# Designing a minibinder against a Cyanobacteriota L,D-TPase catalytic domain-containing protein

Target sequence: MKWILAFVSVWVFFGETQAIAVPDWRSTAEITLSEPQTNEIRVVVRPKLRRVYLYEGKVIIASYAIAIGKPGWETPPGQYQIFSKEVNPVFKNFKTGKMIQPGPNNPLGVRWIGFWTDGKTQLGFHGTNEPELIGQAVSHGCIRMRNKDVVALFEKVSIGTPVIVE

Starting binder: DFRVTTWKVTVKTDEGEMKALLIKQKDGDDVSYELLAVHKGKKYMIPFKKMSEFPEKAFELYDMVQ

A model of the two together, with the target as the first chain:
């Protein structure tokens, strides 16, 4: 009686425990896909030339002057995808937490287009409150553009648009 | 001959939700896929070659981002 109760309970628990082990969550998961968006747009940054090129297929349809990272702070070469876009971004100093609202004193200017992150910082294209520095190697890895030019780029790119840094 | 196609992806479970991008690049005959998520400022990415792999790669990405 006590062995049958103990072993029946143990075997039933072991069997029921194994049978009621956590179900495969994949069988209850849902995957949804949006409607696709297709285009032939890619962005190519050529830091040595201080320029960014907008391609549609094999044709360059626009080019803009840029400021680039200073020596030791180069934008890492590679292939990336745009993962964020912001109109009139708020600037946050990641060292101090200081915030600058949109306006003429905001160092990001009027647009942000993010394509790179290491989990701590982000790099992207942005405007500027110092357009006289365009063409120079002065940033910490972001690609600075005149506000007019970054607005034009922003209107032609989408989340997922490839960015190639050479 | 160069094209990029993107989809917004949501993977939803009882435990949480992941939002990601599925990105297809076609360059002539070369076709590649990539799943991309950004979570708490960190980028997670899984490349693959065929659309038929997508459901398994989506679950794999979900496990990576928690």
């Amino acid at each position: 009686m006590k062995w049958i109760l103990a072993f029946v309970s143990v075997w039933v628990f072991f069997g029921e425990t194994q049978a009621i082990a956590v179900p495969d969550w994949r069988s209850t998961a849902e995957i949804t896909l949006s409607e696709p968006q297709t285009n032939e747009i890619r962005v190519v940054v050529r830091p040595k030339l201080r320029r960014v090129y907008l391609y549609e297929g094999k044709v360059i349809i626009a080019s803009y002057a840029i400021a680039i990272g200073k020596p030791g702070w180069e934008t890492p070469p590679g292939q990336y995808q745009i993962f964020s876009k912001e109109v009139n971004p708020v600037f946050k100093n990641f060292k101090t937490g200081k915030m600058i609202q949109p306006g003429p004193n905001n160092p990001l200017g009027v647009r942000w287009i993010g394509f790179w992150t290491d989990g701590k910082t982000q790099l992207g294209f942005h405007g500027t409150n110092e357009p006289e520095l365009i063409g120079q190697a002065v940033s910490h890895g972001c690609i600075r553009m005149r506000n007019k030019d970054v607005v034009a780029l922003f209107e032609k790119v989408s989340i997922g648009t490839p960015v190639i840094v050479e | 001959d160069f094209r990029v196609t993107t989809w917004k992806v949501t993977v939803k479970t009882d435990e949480g939700e992941m939002k990601a991008l599925l990105i297809k690049q076609k360059d002539g005959d070369d076709v590649s896929y990539e799943l991309l998520a950004v979570h708490k400022g960190k980028k997670y990415m899984i490349p693959f070659k065929k659309m038929s792999e997508f459901p398994e790669k989506a679950f794999e990405l979900y496990d990576m981002v928690q």

All structures and binding changes here are computed predictions, not measurements.

## Round 1: F2Q

Binder Phe2, early in the first strand, rests against target Glu40 and Arg42. F2Q is worth a look, because it is predicted to impair binding. The variant cannot be placed reliably, but glutamine probably covers those long side chains less well than a broad ring does. The starting design remains the reference.

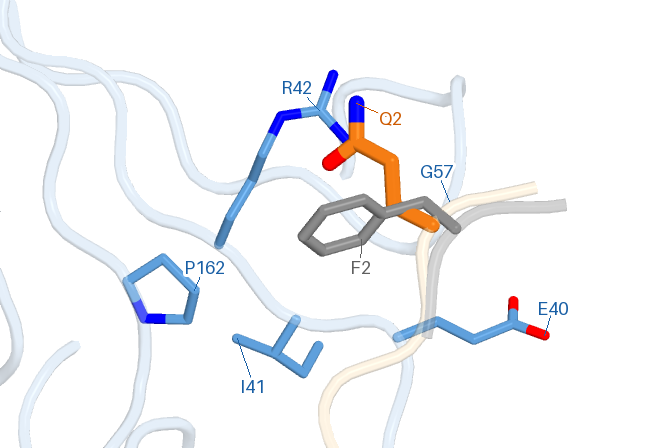
F2Q overlaid on the reference pose, with the old side chain gray, the new one orange, and target residues including Glu40 and Arg42 blue. In every panel, a dashed line is a polar contact in that particular model; only those that persist from model to model count as bonds in the text.

## Round 2: T6Q

Binder Thr6 pairs its backbone with target Gln37 and lies against Gly160. The T6Q variant shows poorer predicted binding and is dropped. Its pose is uncertain. One possible reason is that glutamine favors a strand conformation less than threonine does.

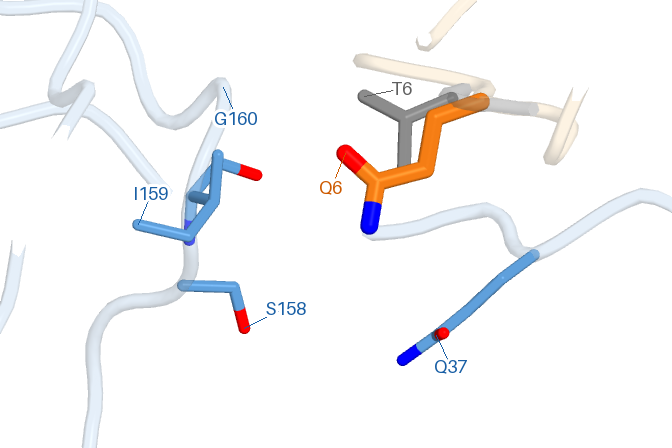
T6Q beside target Gln37, Ile159 and Gly160.

## Round 3: V4L+I23Q+K42R

Binder Val4 pairs with the backbone of target Asn39 and contacts Pro162, while binder Ile23 and Lys42 meet target Gln81 and Gly119, respectively. If V4L+I23Q+K42R is introduced, binding is expected to weaken, so the reference stands. No dependable pose emerges. Losing the strand-favoring, β-branched valine and isoleucine may matter, but the substitutions cannot be judged separately.

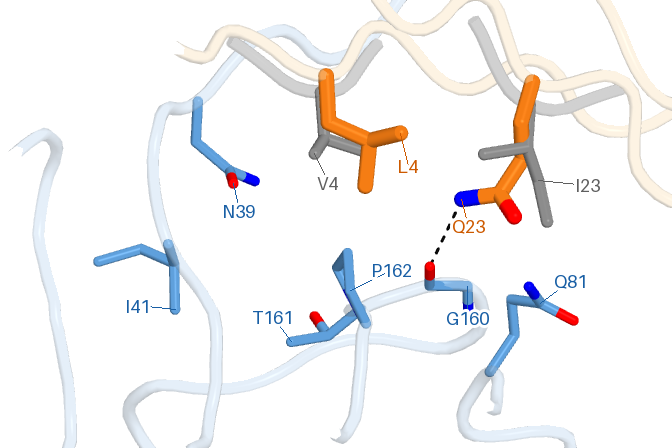
V4L and I23Q near target Asn39, Gln81 and Pro162.

## Round 4: K8S

Binder Lys8 hydrogen-bonds through its backbone to target Ser34. What happens to predicted binding with K8S is that it stays about the same, and Lys8 is kept. Serine preserves the bonds, which suggests that the long side chain is dispensable. Elsewhere, binder Pro55 and Phe59 pick up target Trp3 and Leu5 without evident benefit.

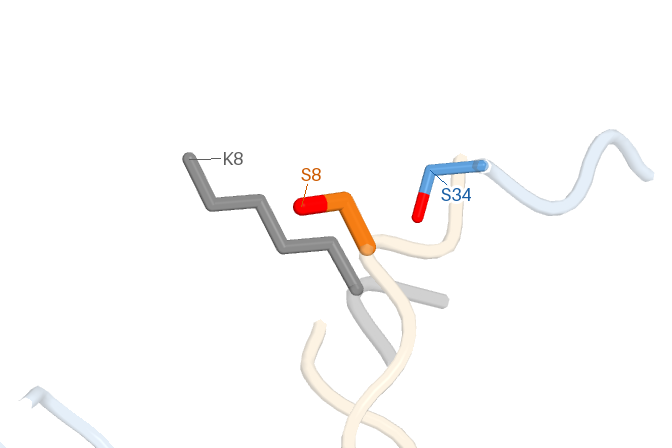
K8S opposite target Ser34.

## Round 5: V9T+K43D

Binder Val9 sits against target Leu33, and binder Lys43, in the fourth strand, grazes target Tyr80 and Thr117. Here's the takeaway for V9T+K43D: predicted binding deteriorates sharply, and neither is kept. There is no trustworthy pose to inspect. A hydroxyl in a hydrophobic contact, the charge reversal, or both could be responsible.

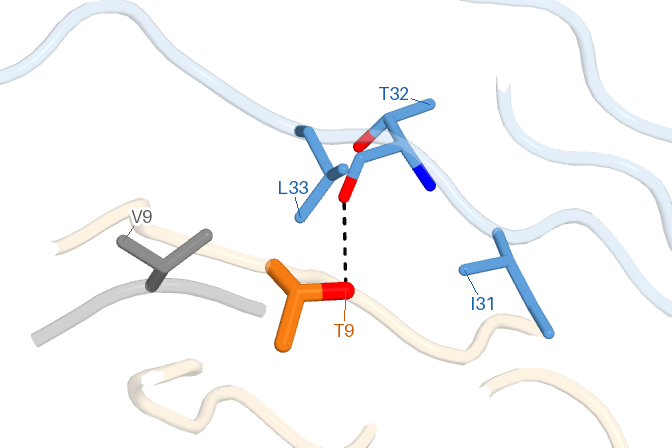
V9T beside target Ile31, Thr32 and Leu33.

## Round 6: T10N

Binder Thr10 pairs with the backbone of target Thr32. With T10N, the modelled interaction is essentially undisturbed, and the reference is unchanged. Asparagine maintains the pairing, so this position seems to contribute mainly through its backbone.

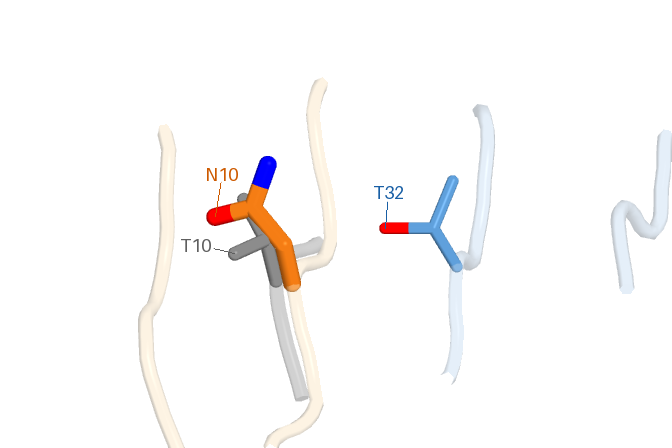
T10N opposite target Thr32.

## Round 7: W7S

Binder Trp7, midway along the first strand, lies across target Leu33 and Pro36. W7S deserves a look, because it is predicted to impair binding severely. The variant has no reliable placement, probably because small, polar serine cannot replace the indole's cover of this hydrophobic patch. Trp7 stays.

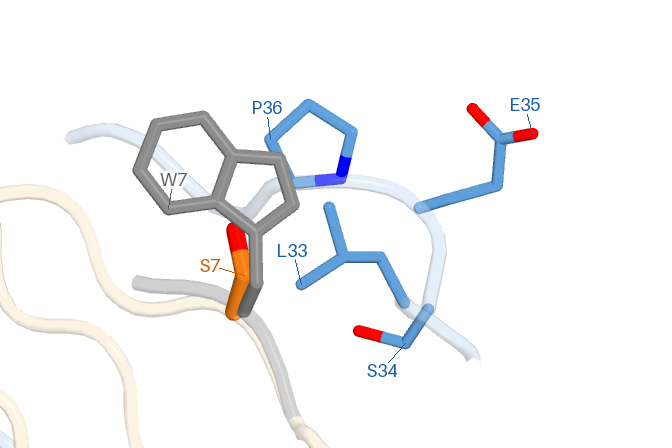
W7S overlaid on the reference pose near target Leu33 and Pro36.

## Round 8: K43Q

Binder Lys43 makes only glancing contact with target Tyr80 and Thr117. The K43Q variant shows roughly unchanged predicted binding and is not adopted. Glutamine brushes target Phe83, Phe115 and Thr117, and binder Val11 settles against target Ile31. The positive charge appears unnecessary, although this does not tell us whether a negative one is tolerated.

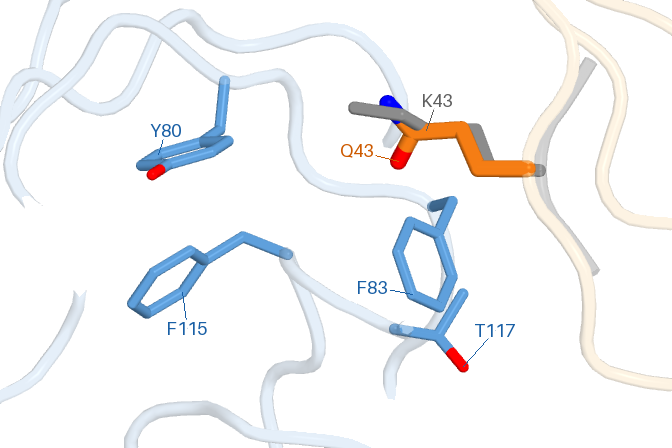
K43Q among target Tyr80, Phe83, Phe115 and Thr117.

## Round 9: T6D+V11H+F54M

Binder Thr6 meets target Gln37 and Gly160, binder Val11 skims target Glu30 and Ile31, and Phe54 in the binder's helix covers target Ile31 and Leu33. If T6D+V11H+F54M is introduced, binding is expected to weaken greatly, so the reference holds. The pose is unresolved. Aspartate's poor fit to strands and reduced hydrophobic cover are both plausible causes.

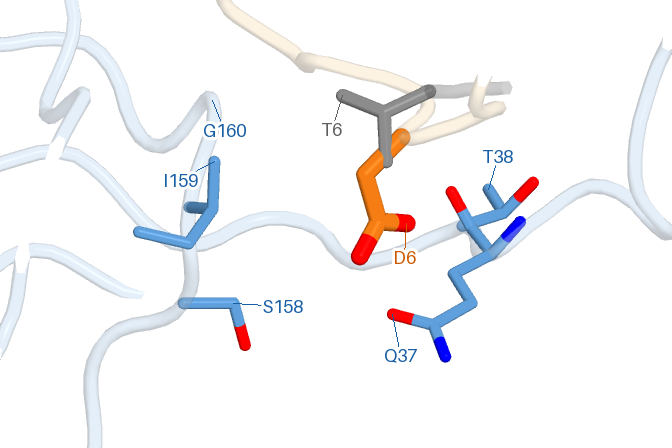
T6D overlaid on the reference pose near target Gln37 and Gly160.

## Round 10: R3S+F59L

Binder Arg3 lies along target Thr38 and Glu40, forming a salt bridge with the latter. Phe59, in the binder's helix, contacts target Trp25, Ala29 and Ile31. What happens to predicted binding with R3S+F59L is that it goes up, and this becomes the reference.

Binder Ser3 now only grazes the target, while Leu59 meets target Trp25, Arg26 and Ile31. The salt bridge is evidently expendable in this combination. Leucine may fit the hydrophobic surface better, but neither substitution is tested alone.

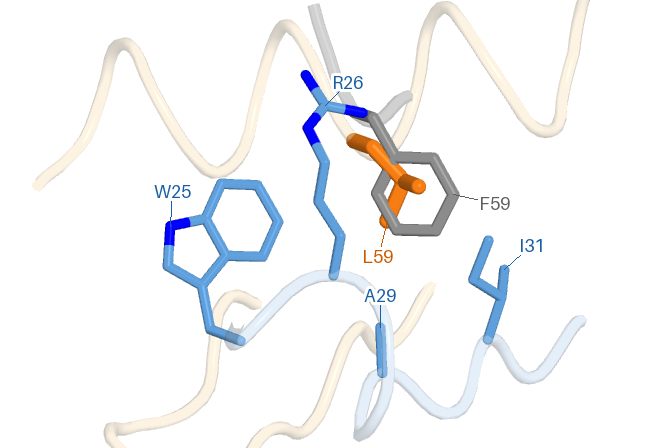
F59L among target Trp25, Arg26, Ala29 and Ile31.

## Round 11: L21R

Binder Leu21, in the second strand, rests on target Ile159. Here's the takeaway for L21R: computed binding deteriorates badly, and leucine stays. Arginine finds no stable partner and the binder shifts, separating its Phe2, Val4 and Val9 from target Arg42, Pro162 and Leu33. A charge at this hydrophobic contact seems to unsettle the first strand too.

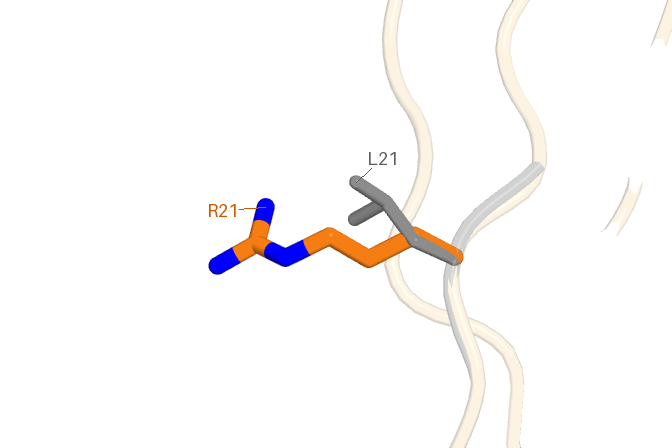
L21R with the old binder overlaid on the new pose and no target residue close enough to draw.

## Round 12: E34H

Binder Glu34, in the third strand, hydrogen-bonds to target Gln81. Due to E34H, the predicted interaction is reinforced, and the variant becomes the reference. Histidine only brushes Gln81. Binder Glu56 gains a salt bridge to target Arg26, while binder Thr5 loses its packing against target Thr38. The local contacts do not explain the gain.

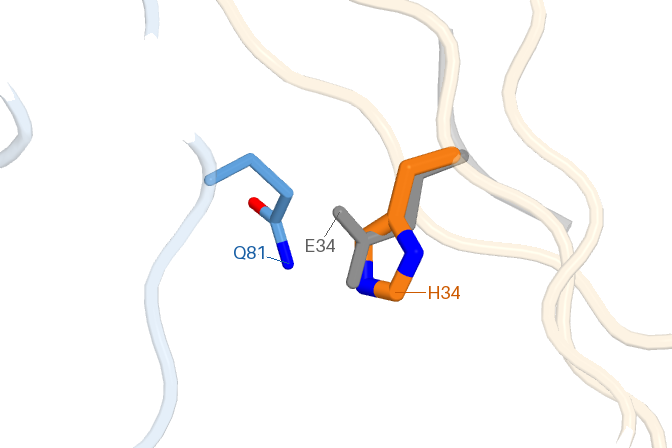
E34H beside target Gln81.

## Round 13: V4W+V9N+E56Y

Binder Val4 meets target Asn39 and Pro162, binder Val9 contacts target Leu33, and binder Glu56 pairs its charge with target Arg26. V4W+V9N+E56Y merits attention, because it is predicted to impair binding heavily. It yields no credible pose and is discarded. Crowding by tryptophan, a polar group against Leu33 and the lost salt bridge could each contribute.

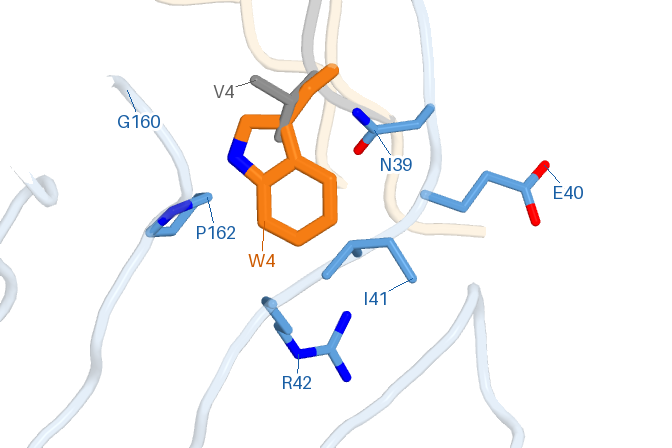
V4W overlaid on the reference pose near target Asn39, Ile41 and Pro162.

## Round 14: P55W+A58F

In the binder's helix, Pro55 lightly touches target Ile31 and Ala58 sits against it. The P55W+A58F variant shows poorer predicted binding and is set aside. Binder Trp55 reaches target Val22 and Pro23, and binder Phe58 retains the Ile31 contact. However, binder Thr13 and Asp14 let go of target Trp25 and Thr28. The added bulk may create contacts at the expense of more useful ones.

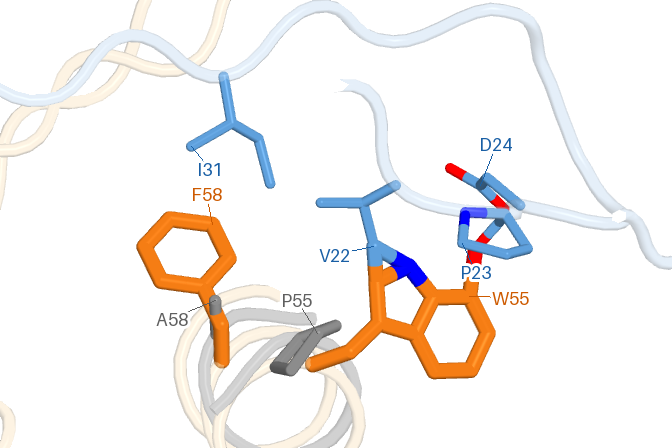
P55W+A58F near target Val22, Pro23 and Ile31, with the old binder overlaid on the new pose.

## Round 15: T6Y

In the current reference, binder Thr6 pairs with the backbone of target Gln37 but no longer lies against Gly160. If T6Y is introduced, binding is expected to improve, making this the reference.

Tyrosine keeps the pairing and reaches Gly160, although binder Asp14, Glu15 and Glu56 lose interactions with target Thr28, Trp25 and Arg26. Like threonine, tyrosine suits strands better than glutamine does, and its ring may fit well over the glycine.

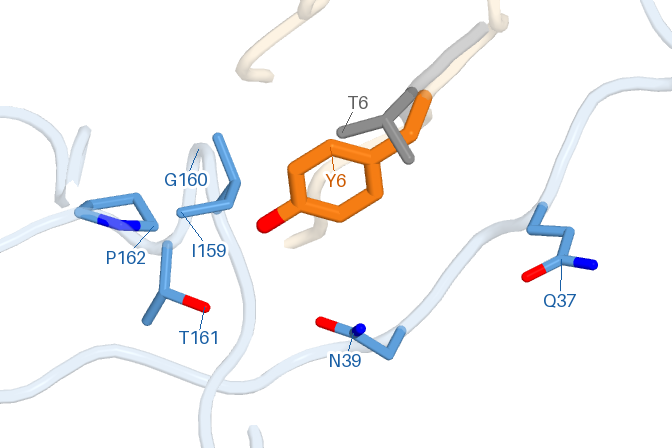
T6Y near target Gln37, Gly160 and Pro162.

## Round 16: Y6T+H34R+K43M

Binder Tyr6 meets target Gln37 and Gly160, while binder His34 and Lys43 now rest on target Gln81 and Phe83. What happens to predicted binding with Y6T+H34R+K43M is that it rises, and all three enter the reference.

Binder Thr6 keeps only the backbone pairing, Arg34 hydrogen-bonds to target Gln79, and binder Met43 nestles against target Phe83, Trp116 and Thr117. Binder Asp14 and Glu15 recover their lost interactions. Flexible, nonpolar methionine plausibly suits the aromatic patch, and arginine offers reach, but no single substitution can be credited.

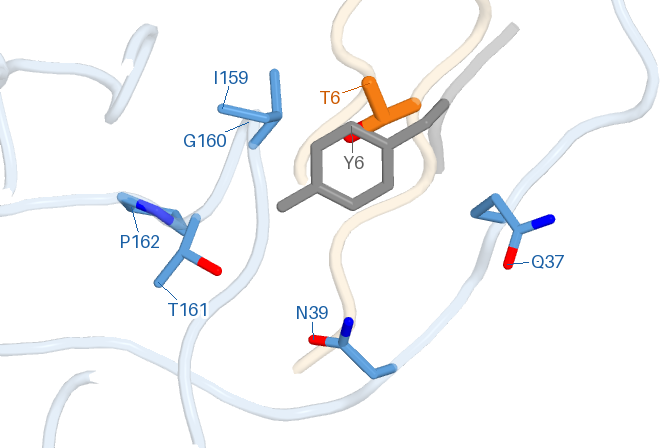
Y6T near target Gln37, Gly160 and Pro162.

## Round 17: S3I+T6N+I23Q

Binder Ser3 skims target Thr38 through Glu40, binder Thr6 pairs with target Gln37, and binder Ile23 contacts target Gln81 and Gly160. Here's the takeaway for S3I+T6N+I23Q: predicted binding deteriorates, and the reference stands.

Binder Ile3 and Asn6 keep their predecessors' contacts, while Gln23 trades packing for a hydrogen bond to the backbone of target Gly160. Binder Asp14 also releases target Thr28. Lost packing or asparagine's weak strand preference may be the cause.

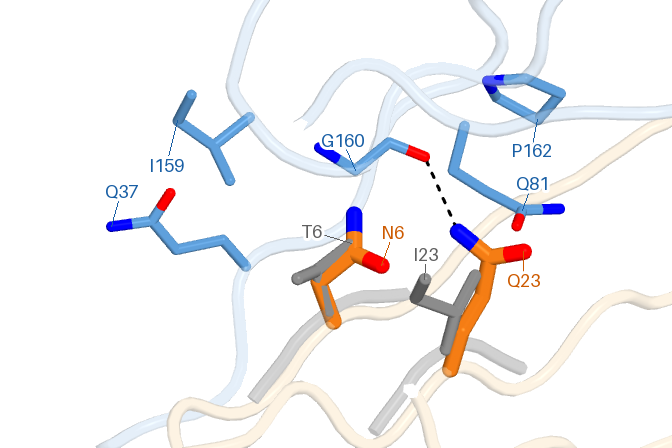
T6N and I23Q near target Gln37, Gln81 and Gly160.

## Round 18: E15D+V38A+L59K

Binder Glu15, in a loop, leans on target Trp25. Binder Val38 contacts target Phe83, and binder Leu59 covers target Trp25 and Ile31. Due to E15D+V38A+L59K, the modelled interaction is seriously undermined, and none is kept.

Binder Asp15 forms a salt bridge with target Arg26, but binder Ala38 has no lasting contact and Lys59 retains only target Trp25. Thinning two hydrophobic patches at once probably outweighs the new charge pair.

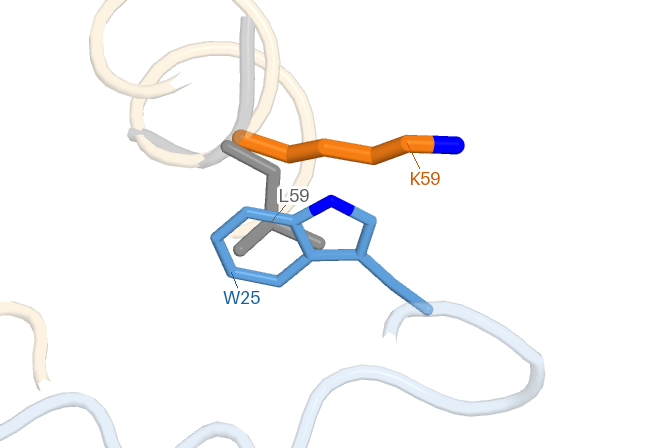
L59K beside target Trp25, with the old binder overlaid on the new pose.

## Round 19: I23K

Binder Ile23, in the second strand, lies against target Gln81 and Gly160. I23K is worth examining, because it is predicted to impair binding greatly, so isoleucine stays. Lysine still touches Gly160 and hydrogen-bonds to the backbone of target Ile159. However, binder Arg34 loses its bond to target Gln79, and binder Gly41 detaches from target Thr117 and Gly119. Accommodating the long, charged side chain seems to disturb the neighboring interface.

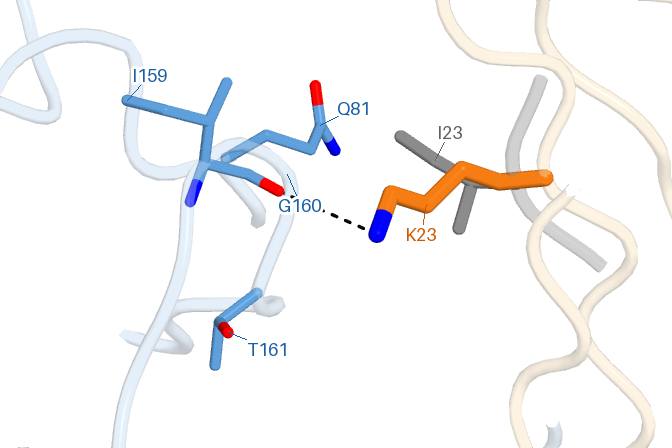
I23K near target Gln81, Ile159 and Gly160.

## What this target wants from a binder

The best design comes from round 16. It carries R3S+E34R+K43M+F59L and is predicted to bind far better than the start, with a confidently modelled interface.

Final binder: DFSVTTWKVTVKTDEGEMKALLIKQKDGDDVSYRLLAVHKGKMYMIPFKKMSEFPEKALELYDMVQ

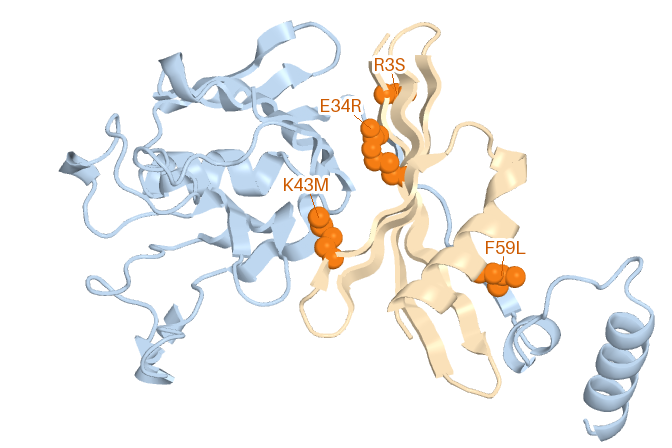
The final complex, with the target pale blue, the binder pale orange and side chains that differ from the start as orange spheres.

The predictions favor a first strand whose even positions from 4 to 12 pair with the target backbone between Asn39 and Glu30. Binder positions 8 and 10 tolerate the polar replacements tried. Position 6 does best with strand-friendly threonine or tyrosine, and tyrosine wins the only direct comparison.

They also favor hydrophobic cover around that strand. Single substitutions support binder Phe2 against target Glu40 and Arg42, binder Trp7 over target Leu33 and Pro36, binder Leu21 on target Ile159, and binder Ile23 by target Gln81 and Gly160. Combined substitutions point, less firmly, to valines at binder positions 4, 9 and 38, methionine at 43 facing target Phe83, and binder Phe54 and Leu59 around target Ile31. At binder position 34, histidine outperforms glutamate, and arginine is part of the best combination.

The predictions disfavor a positive charge at binder position 21 or 23, polar replacements for the rings at 2 and 7, and bulky aromatics at 55 and 58 together. A new hydrogen bond or salt bridge does not rescue the variants that give up hydrophobic packing.